The target was the bacterial crossover junction endodeoxyribonuclease RuvC.

Target sequence: MRGLIILGIDPGLSFTGLGIINYDSKKRKFVETDWRIIKSKGDTLAERIKSIYREIEEVLELKKPDISIIETLFFGKNTKTLIHLGELRGAIILLLSLKEIPIIEYSPREVKMALTGSGSSSKQQVGQMVKYILGINGEIPPDATDALATAICYLQREYG

Starting minibinder: EGRYNLFWFVNNGGKELNLILVGPDGPDKPAIFRIDISDLLGKNSKDYKEILEEIAKLIDKIKDPDAREKLKAAFKKALEFIREQVEELQ

Folding the sequences together gives this model.
Amino acid sequence: MRGLIILGIDPGLSFTGLGIINYDSKKRKFVETDWRIIKSKGDTLAERIKSIYREIEEVLELKKPDISIIETLFFGKNTKTLIHLGELRGAIILLLSLKEIPIIEYSPREVKMALTGSGSSSKQQVGQMVKYILGINGEIPPDATDALATAICYLQREYG
Amino acid sequence: EGRYNLFWFVNNGGKELNLILVGPDGPDKPAIFRIDISDLLGKNSKDYKEILEEIAKLIDKIKDPDAREKLKAAFKKALEFIREQVEELQ
């Protein structure tokens, strides 16, 4: 029977990663794993956000996830970049809300802790654990492993 | 809160139960144990119970008492899952 379909999202103004996991919690089974990398299009911020929105919308129509996971933002020195990423995240959150898909947010530290046992792990270490857990033998882009990591974080916290 | 985790998931098309222990060497060198689902059904060429004993021994060697107890609790959950799978297959 259909398992729980989880969408992990790694927002980025240039590249946005999507990770999709179909998971049977009783059998602890990864029924299906998929991922996408969205390269934004357009010369302006508004055009780039629109292109990302449209591609995510297509994935939502195709995959119909039951729940979505997004990393929180951390404040840093580059306020302008953080504001623009927040605007992108807001657009994605609106889209998910309009589709009535529940949204859970985890900090980067929470995702790293769930995947490796250490909140200070590198992204490379997290990506390696994604590959081990999901049984991925080939190369996979870092933005995709980052997105899949958020979905695995949810599974670990709910069922782990 | 440590560099220690125990994961267990069924992958490889539903044929393998994987247990992954991230121990003192960190996530770069996890101990990975694979149990064929058919071995849970009973007598094959492999006894999965030896794998479970090896995992228990590795957890007992962990010097950090908080990490050791956390992993023992996680391992108990994994054992419960395995017991349930054996019961459902019989």
């Amino acid at each position: 029977m259909r398992g729980l379909i989880i969408l992990g999202i790694d927002p980025g103004l240039s590249f946005t990663g999507l990770g999709i996991i179909n998971y049977d919690s009783k059998k602890r089974k990864f029924v299906e794993t998929d991922w996408r990398i969205i390269k934004s299009k357009g010369d302006t911020l508004a055009e780039r956000i629109k292109s990302i929105y449209r591609e995510i919308e297509e994935v939502l129509e195709l995959k119909k996830p039951d729940i979505s996971i997004i990393e929180t933002l951390f404040f840093g020195k580059n306020t302008k970049t953080l504001i623009h990423l927040g605007e992108l995240r807001g657009a994605i959150i609106l889209l998910l809300s309009l589709k009535e898909i529940p949204i859970i947010e985890y900090s980067p530290r929470e995702v790293k802790m769930a995947l490796t046992g250490s909140g200070s792990s590198s992204k490379q270490q997290v990506g390696q654990m994604v590959k081990y857990i999901l049984g991925i033998n080939g190369e996979i882009p870092p933005d995709a492993t980052d997105a899949l990591a958020t979905a695995i974080c949810y599974l670990q916290r709910e069922y782990g | 809160e440590g560099r220690y985790n125990l994961f267990w998931f069924v992958n490889n098309g539903g044929k393998e139960l994987n247990l992954i222990l991230v121990g003192p060497d960190g996530p770069d060198k996890p101990a990975i144990f694979r149990i064929d689902i058919s071995d849970l059904l009973g007598k094959n060429s492999k006894d999965y119970k030896e794998i479970l004993e090896e995992i228990a021994k590795l957890i007992d060697k962990i010097k950090d008492p908080d990490a050791r107890e956390k992993l023992k609790a996680a391992f108990k959950k994994a054992l419960e899952f395995i017991r349930e799978q054996v019961e459902e297959l019989q």

Every structure and every effect on binding described here was computed, not measured.

The first variant gave the binder glutamine in place of Arg3, isoleucine in place of Val10, glutamate in place of Asp28 and leucine in place of Phe81. It ranked worse than the starting design, which remained the baseline. Val10, in the binder's first strand, had paired its backbone with target Arg28, loop residue Asp28 had hydrogen-bonded to target Gln125, and Phe81, in the third helix, had rested against target Lys27 and Arg28. The variant could not be placed reliably, so what became of these contacts was unknown.

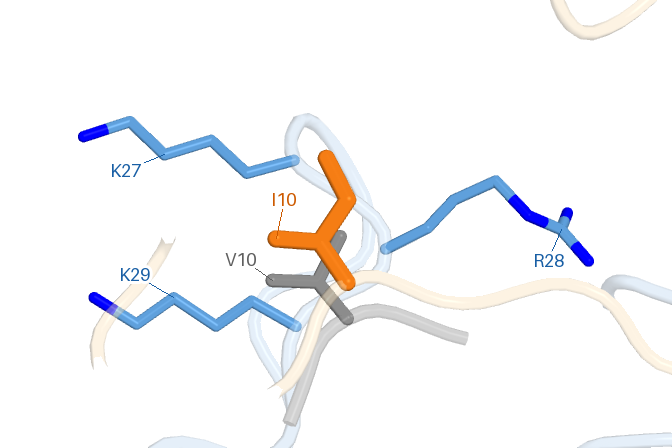
Isoleucine in place of Val10 near target Lys27, Arg28 and Lys29, with the old side chain gray, the new one orange and target residues blue. Each close-up shows one of several predicted models, with close polar atoms joined by dashes; the discussion ignores those that don't recur across predictions.

Aspartate in place of Asn5, methionine in place of Phe7, serine in place of Gly14 and valine in place of Ile32 were strongly disfavored by the calculation. No dependable binding mode emerged. In the baseline's first strand, Asn5 had hydrogen-bonded to the backbone of target Met113 and Ala114, and Phe7 had lain among target Ala114, Leu115, Met129, Ile133 and Gln156. A charged aspartate cannot donate a side-chain hydrogen bond to backbone carbonyls, which may have contributed.

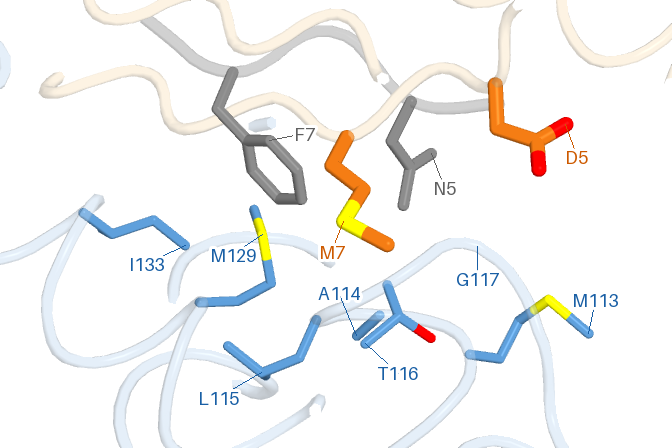
Methionine in place of Phe7 and aspartate in place of Asn5, laid onto the earlier pose near target Met113 to Gly117, Met129 and Ile133.

Valine in place of Arg3, with histidine in place of Phe7, was predicted to improve binding. In the binder's opening loop, Val3 settled against target Gly117 and Ser118, which the arginine had only grazed. His7 kept most of the phenylalanine's packing and added hydrogen bonds to target Gln156 and the backbone of target Leu115. A flat ring with polar nitrogens seemed to suit this partly polar pocket, although the two swaps could not be credited separately. Elsewhere, binder Lys77 gained a bond to the backbone of target Gly160, while binder Trp8 lost one to target Arg28. This variant became the baseline.

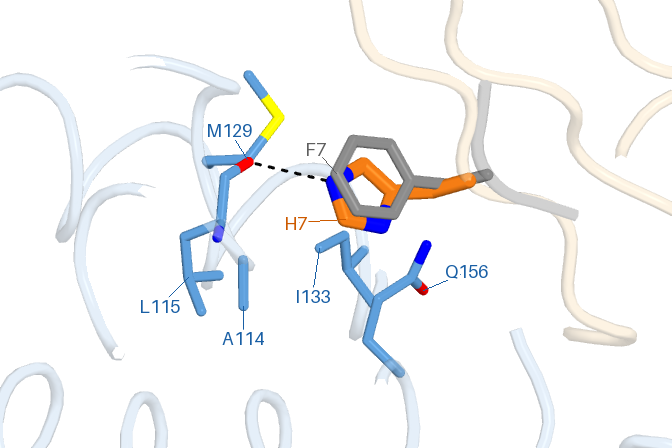
Histidine in place of Phe7 among target Ala114, Leu115, Met129, Ile133 and Gln156.

The next variant carried isoleucine in place of Val3, histidine in place of Phe9, aspartate in place of Ile20 and leucine in place of Phe81. It ranked far worse, and its position on the target was uncertain. Binder Phe9 had contacted target Phe30 and Ile133, and Ile20, in the second strand, had contacted target Tyr132 and Ile133. Putting polar or charged groups against this hydrophobic patch was a plausible cost.

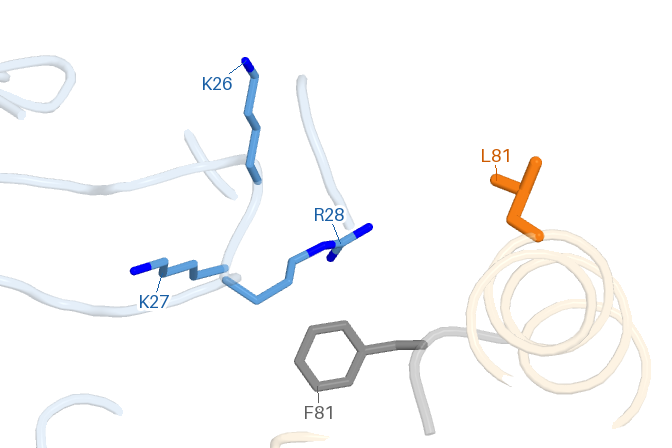
Leucine in place of Phe81, laid onto the earlier pose near target Lys26, Lys27 and Arg28.

For phenylalanine in place of Trp8 and leucine in place of Val10, the predicted effect was negative. Phe8 still lay against target Arg28 and gained a backbone hydrogen bond to it. Leu10 kept the strand pairing but shifted its packing from target Arg28 to Lys27. The losses lay further off and may have outweighed the gains: binder Leu6 and Lys77 gave up their bonds to target Gln156 and Gly160, and His7 left target Met129.

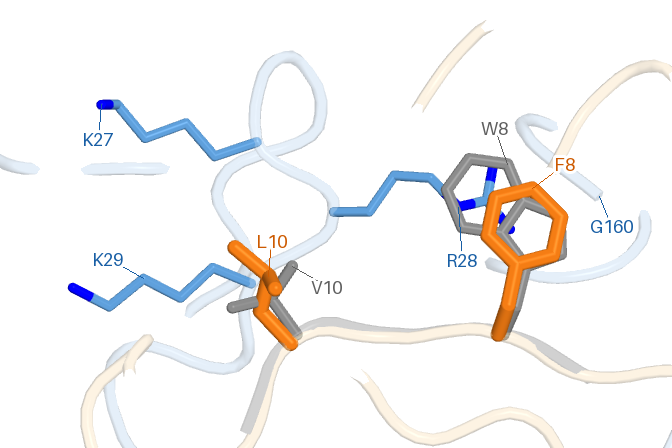
Leucine in place of Val10 and phenylalanine in place of Trp8, with target Lys27, Arg28, Lys29 and Gly160.

Arginine in place of Asn5, leucine in place of both Val10 and Phe81, and isoleucine in place of Val86 were together predicted to impair binding. Arg5 bonded to the backbone of target Met113 instead of Ala114, and Leu10 extended the strand pairing to target Phe30. Position 86 stayed off the interface. Neither leucine kept its predecessor's packing on target Arg28, suggesting that this arginine's long side chain was less well covered.

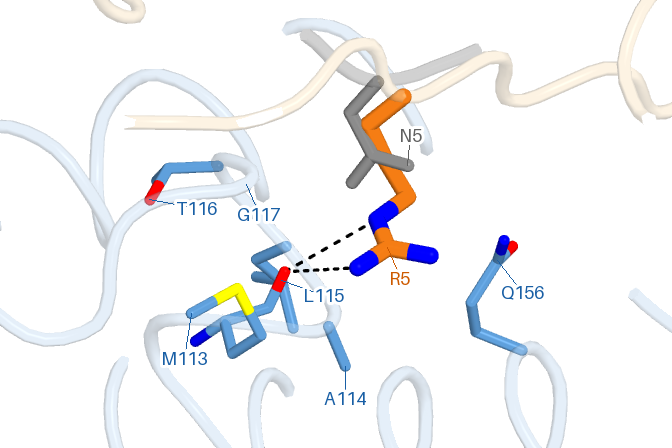
Arginine in place of Asn5 near target Met113 to Gly117 and Gln156.

The calculation strongly disfavored a variant with leucine in place of Tyr4, valine in place of Asn5, lysine in place of Phe9 and tyrosine in place of Lys77. It yielded no trustworthy complex. Valine could not reproduce the side-chain bond from Asn5 to target Ala114, and lysine brought a charge to the position facing target Phe30 and Ile133. Either could have mattered.

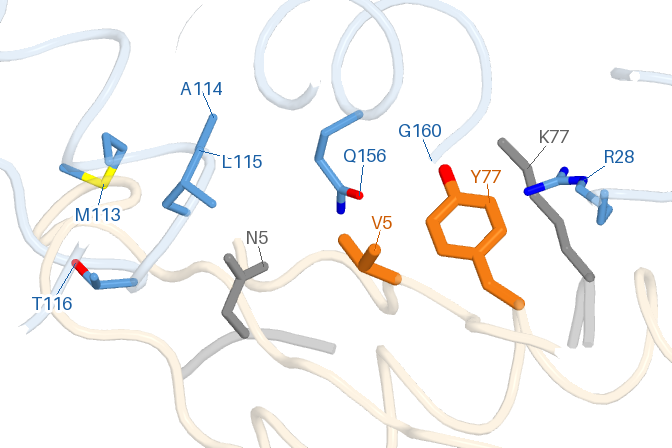
Valine in place of Asn5 and tyrosine in place of Lys77, laid onto the earlier pose with target Arg28, Met113 to Thr116, Gln156 and Gly160.

With phenylalanine in place of Asn11 and tyrosine in place of Lys77, the binder ranked far worse. Its docking was again unresolved. Both original side chains had hydrogen-bonded to the target's backbone, Asn11 at Ile133 and Lys77 at the terminal Gly160. Bulky rings were probably poor substitutes for these polar links.

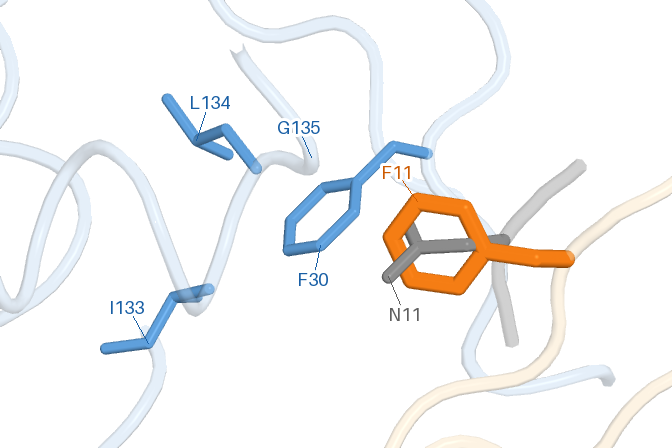
Phenylalanine in place of Asn11 near target Phe30, Ile133, Leu134 and Gly135.

Methionine in place of Phe9 and arginine in place of Ile32 had a negative predicted effect. Met9 still touched target Phe30 and Ile133, and Arg32, in the third strand, still touched target Tyr132. With the partners unchanged, the contacts did not explain the result, though flexible chains may have fitted less snugly.

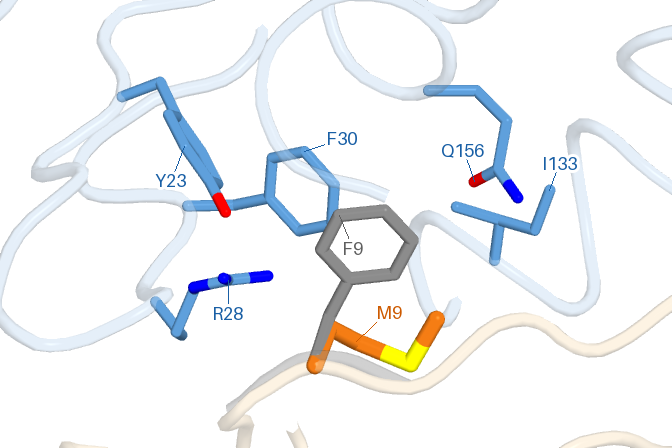
Methionine in place of Phe9 among target Tyr23, Arg28, Phe30, Ile133 and Gln156.

Glutamate in place of Pro30, paired with valine in place of Phe81, was predicted to impair binding severely. The model settled on no clear arrangement. Binder Pro30 had held a loop against target Tyr132, and glutamate would be both looser and more polar there. Valine was probably too short to reach target Lys27 and Arg28 as Phe81 had.

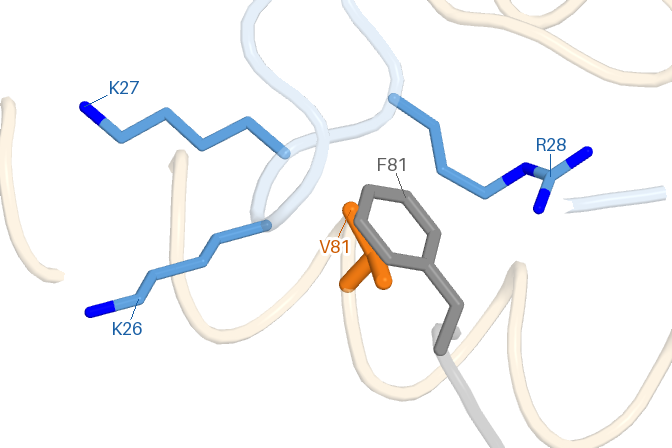
Valine in place of Phe81 near target Lys26, Lys27 and Arg28.

A variant with leucine in place of both Phe9 and Val10 ranked far worse. It lacked a credible pose, whereas earlier Leu10 variants had docked with Phe9 intact. That pointed tentatively to the loss of the ring against target Phe30 and Ile133, for which hydrophobicity alone did not seem to compensate.

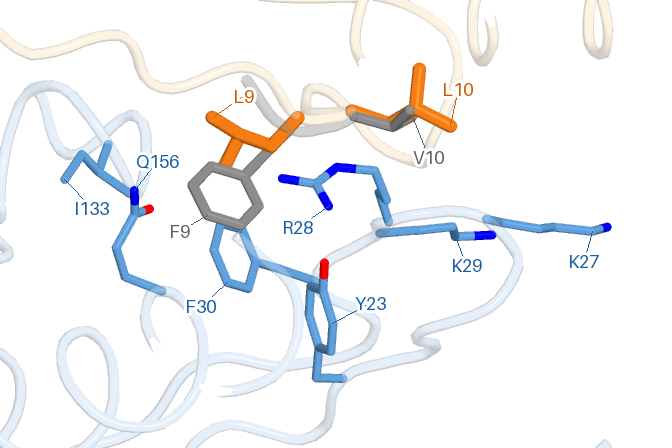
Leucine in place of Val10 and Phe9, with target Tyr23, Lys27 to Phe30, Ile133 and Gln156.

The predicted effect of proline in place of Phe9 and leucine in place of Phe81 was strongly negative. No reliable complex was obtained. Besides removing the ring that faced target Phe30, proline lacks a backbone NH and may have distorted the binder strand just where it paired with the target.

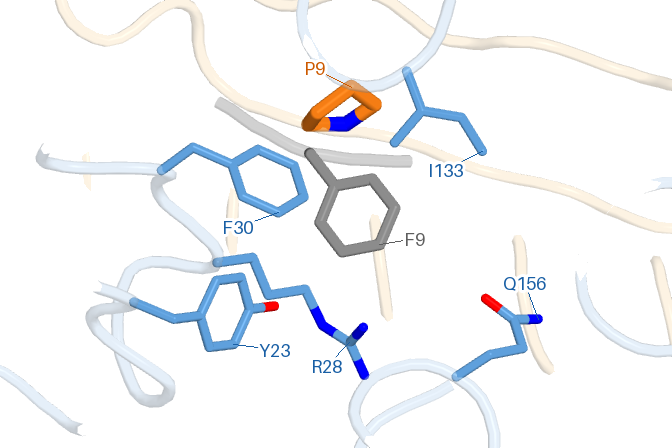
Proline in place of Phe9 among target Tyr23, Arg28, Phe30, Ile133 and Gln156.

Glutamate in place of Val10, tryptophan in place of Gly14, tyrosine in place of Val22 and asparagine in place of Asp28 were heavily disfavored by the calculation. The binder's placement was too uncertain to read contacts from. Glutamate might have been expected to suit target Arg28 and Lys29, but no benefit showed in this combination. Large rings at two previously small, lightly contacting positions may have caused crowding.

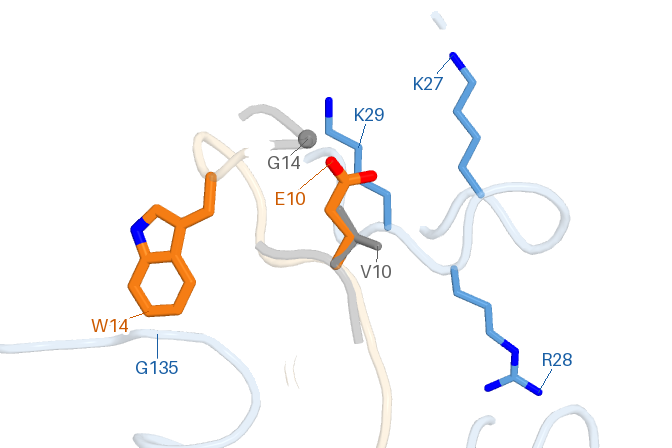
Glutamate in place of Val10 and tryptophan in place of Gly14, with target Lys27, Arg28, Lys29 and Gly135.

Another variant combined arginine in place of Asn5, phenylalanine in place of Trp8, isoleucine in place of Pro27 and glutamate in place of Lys46. The predicted effect was positive, and it became the baseline. Arg5 bonded to the backbone of target Met113, and Phe8 gained a backbone bond to target Arg28. Loop residue Ile27 kept contact with target Gln125 but not Thr116, while Glu46 stayed away from the target. New hydrogen bonds joined binder Val3, Val10 and Asn18 to the backbone of target Gly117, Phe30 and Tyr132, respectively, though binder Leu6 lost its bond to target Gln156. Arg5 and Phe8 had each appeared in a lower-ranked variant alongside Leu10, so their value seemed to depend on context.

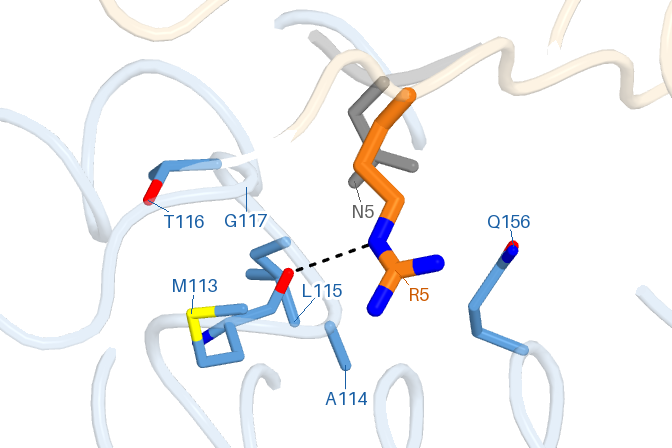
Arginine in place of Asn5, shown with target Met113 to Gly117 and Gln156.

Methionine in place of Val10 and glutamine in place of Asn11 were favored by the calculation. Met10 kept the pairing with target Arg28 and the packing on Arg28 and Lys29, but lost the backbone bond to target Phe30. Gln11 gave up contact with target Leu134 and bonded to the backbone of both Tyr132 and Ile133. Its longer reach may have helped it cap the end of that target helix, though neither swap was tried alone. Binder Ile27 also came against target Thr116. Both swaps entered the baseline.

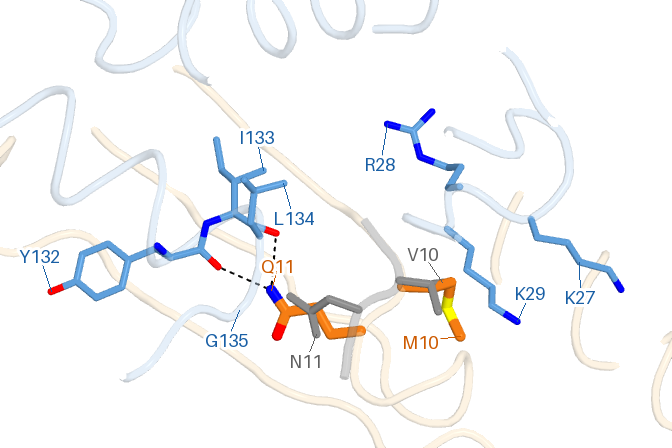
Methionine in place of Val10 and glutamine in place of Asn11, with target Lys27 to Lys29 and Tyr132 to Gly135.

With phenylalanine in place of Asn18 and glutamine in place of Val22, both in the second strand, the design ranked far worse. Phe18 could not make the asparagine's bond to the backbone of target Tyr132 and found no lasting contact. Gln22 kept target Thr116 but lost Met129, and binder His7 no longer packed against target Leu115. The swaps appeared to mismatch both sites, putting a nonpolar ring at a hydrogen-bonding position and an amide at a hydrophobic one.

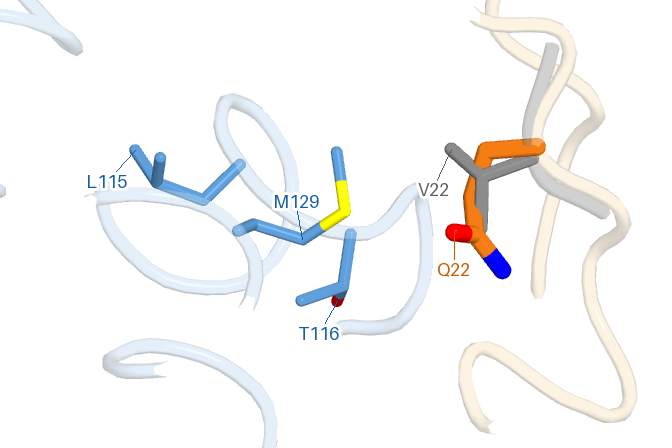
Glutamine in place of Val22 near target Leu115, Thr116 and Met129.

Valine in place of Leu41 and lysine in place of Ala74 were predicted to improve binding, and both were kept. Position 41, in the first helix, had no stable target contact before or after. Lys74, in the third helix, reached target Gly160, which alanine had not. A long, positive side chain could suit the target's C-terminus, but only packing was seen, and an indirect effect of Val41 could not be excluded.

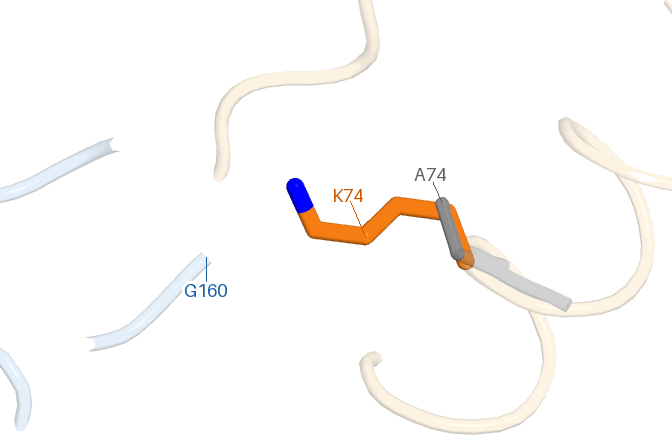
Lysine in place of Ala74 near target Gly160.

That variant was the best overall, ranking far better than the starting design, with a confidently predicted interface.

Final minibinder: EGVYRLHFFMQNGGKELNLILVGPDGIDKPAIFRIDISDLVGKNSEDYKEILEEIAKLIDKIKDPDAREKLKAKFKKALEFIREQVEELQ

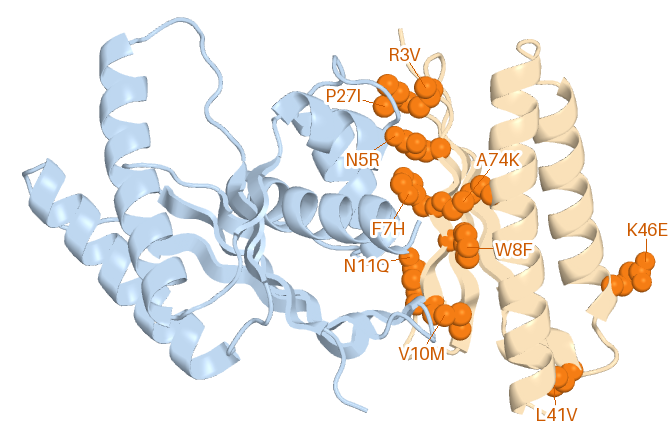
The final complex, with the target pale blue, the binder pale orange and side chains that differ from the start as orange spheres.

The predictions favored a binder whose first strand paired with target Arg28 through position 10 and presented a ring at position 9 to target Tyr23, Phe30 and Ile133. The best design had histidine at 7 for the partly polar pocket at target Leu115 and Gln156, and hydrogen-bond donors at 5, 11 and 18 for the target's backbone at Met113, Tyr132 and Ile133. Nonpolar side chains at binder positions 20, 22, 27, 30 and 32 covered the surface from target Thr116 to Ile133, with Asp28 bonding to target Gln125. Binder Phe8, Met10 and Phe81 lay along target Lys27 to Lys29, and Glu88 formed a salt bridge with target Lys27. At the edges, binder Val3 met target Gly117 and Lys74 met target Gly160.

The calculations disfavored every variant that replaced binder Phe9 or shrank Phe81, as well as those with leucine at 10, rings at 11, 18 or 77, or polar groups at 20, 22, 30 or 32. Because swaps always came in groups, these were predicted preferences of combinations, and weaker evidence about any single residue.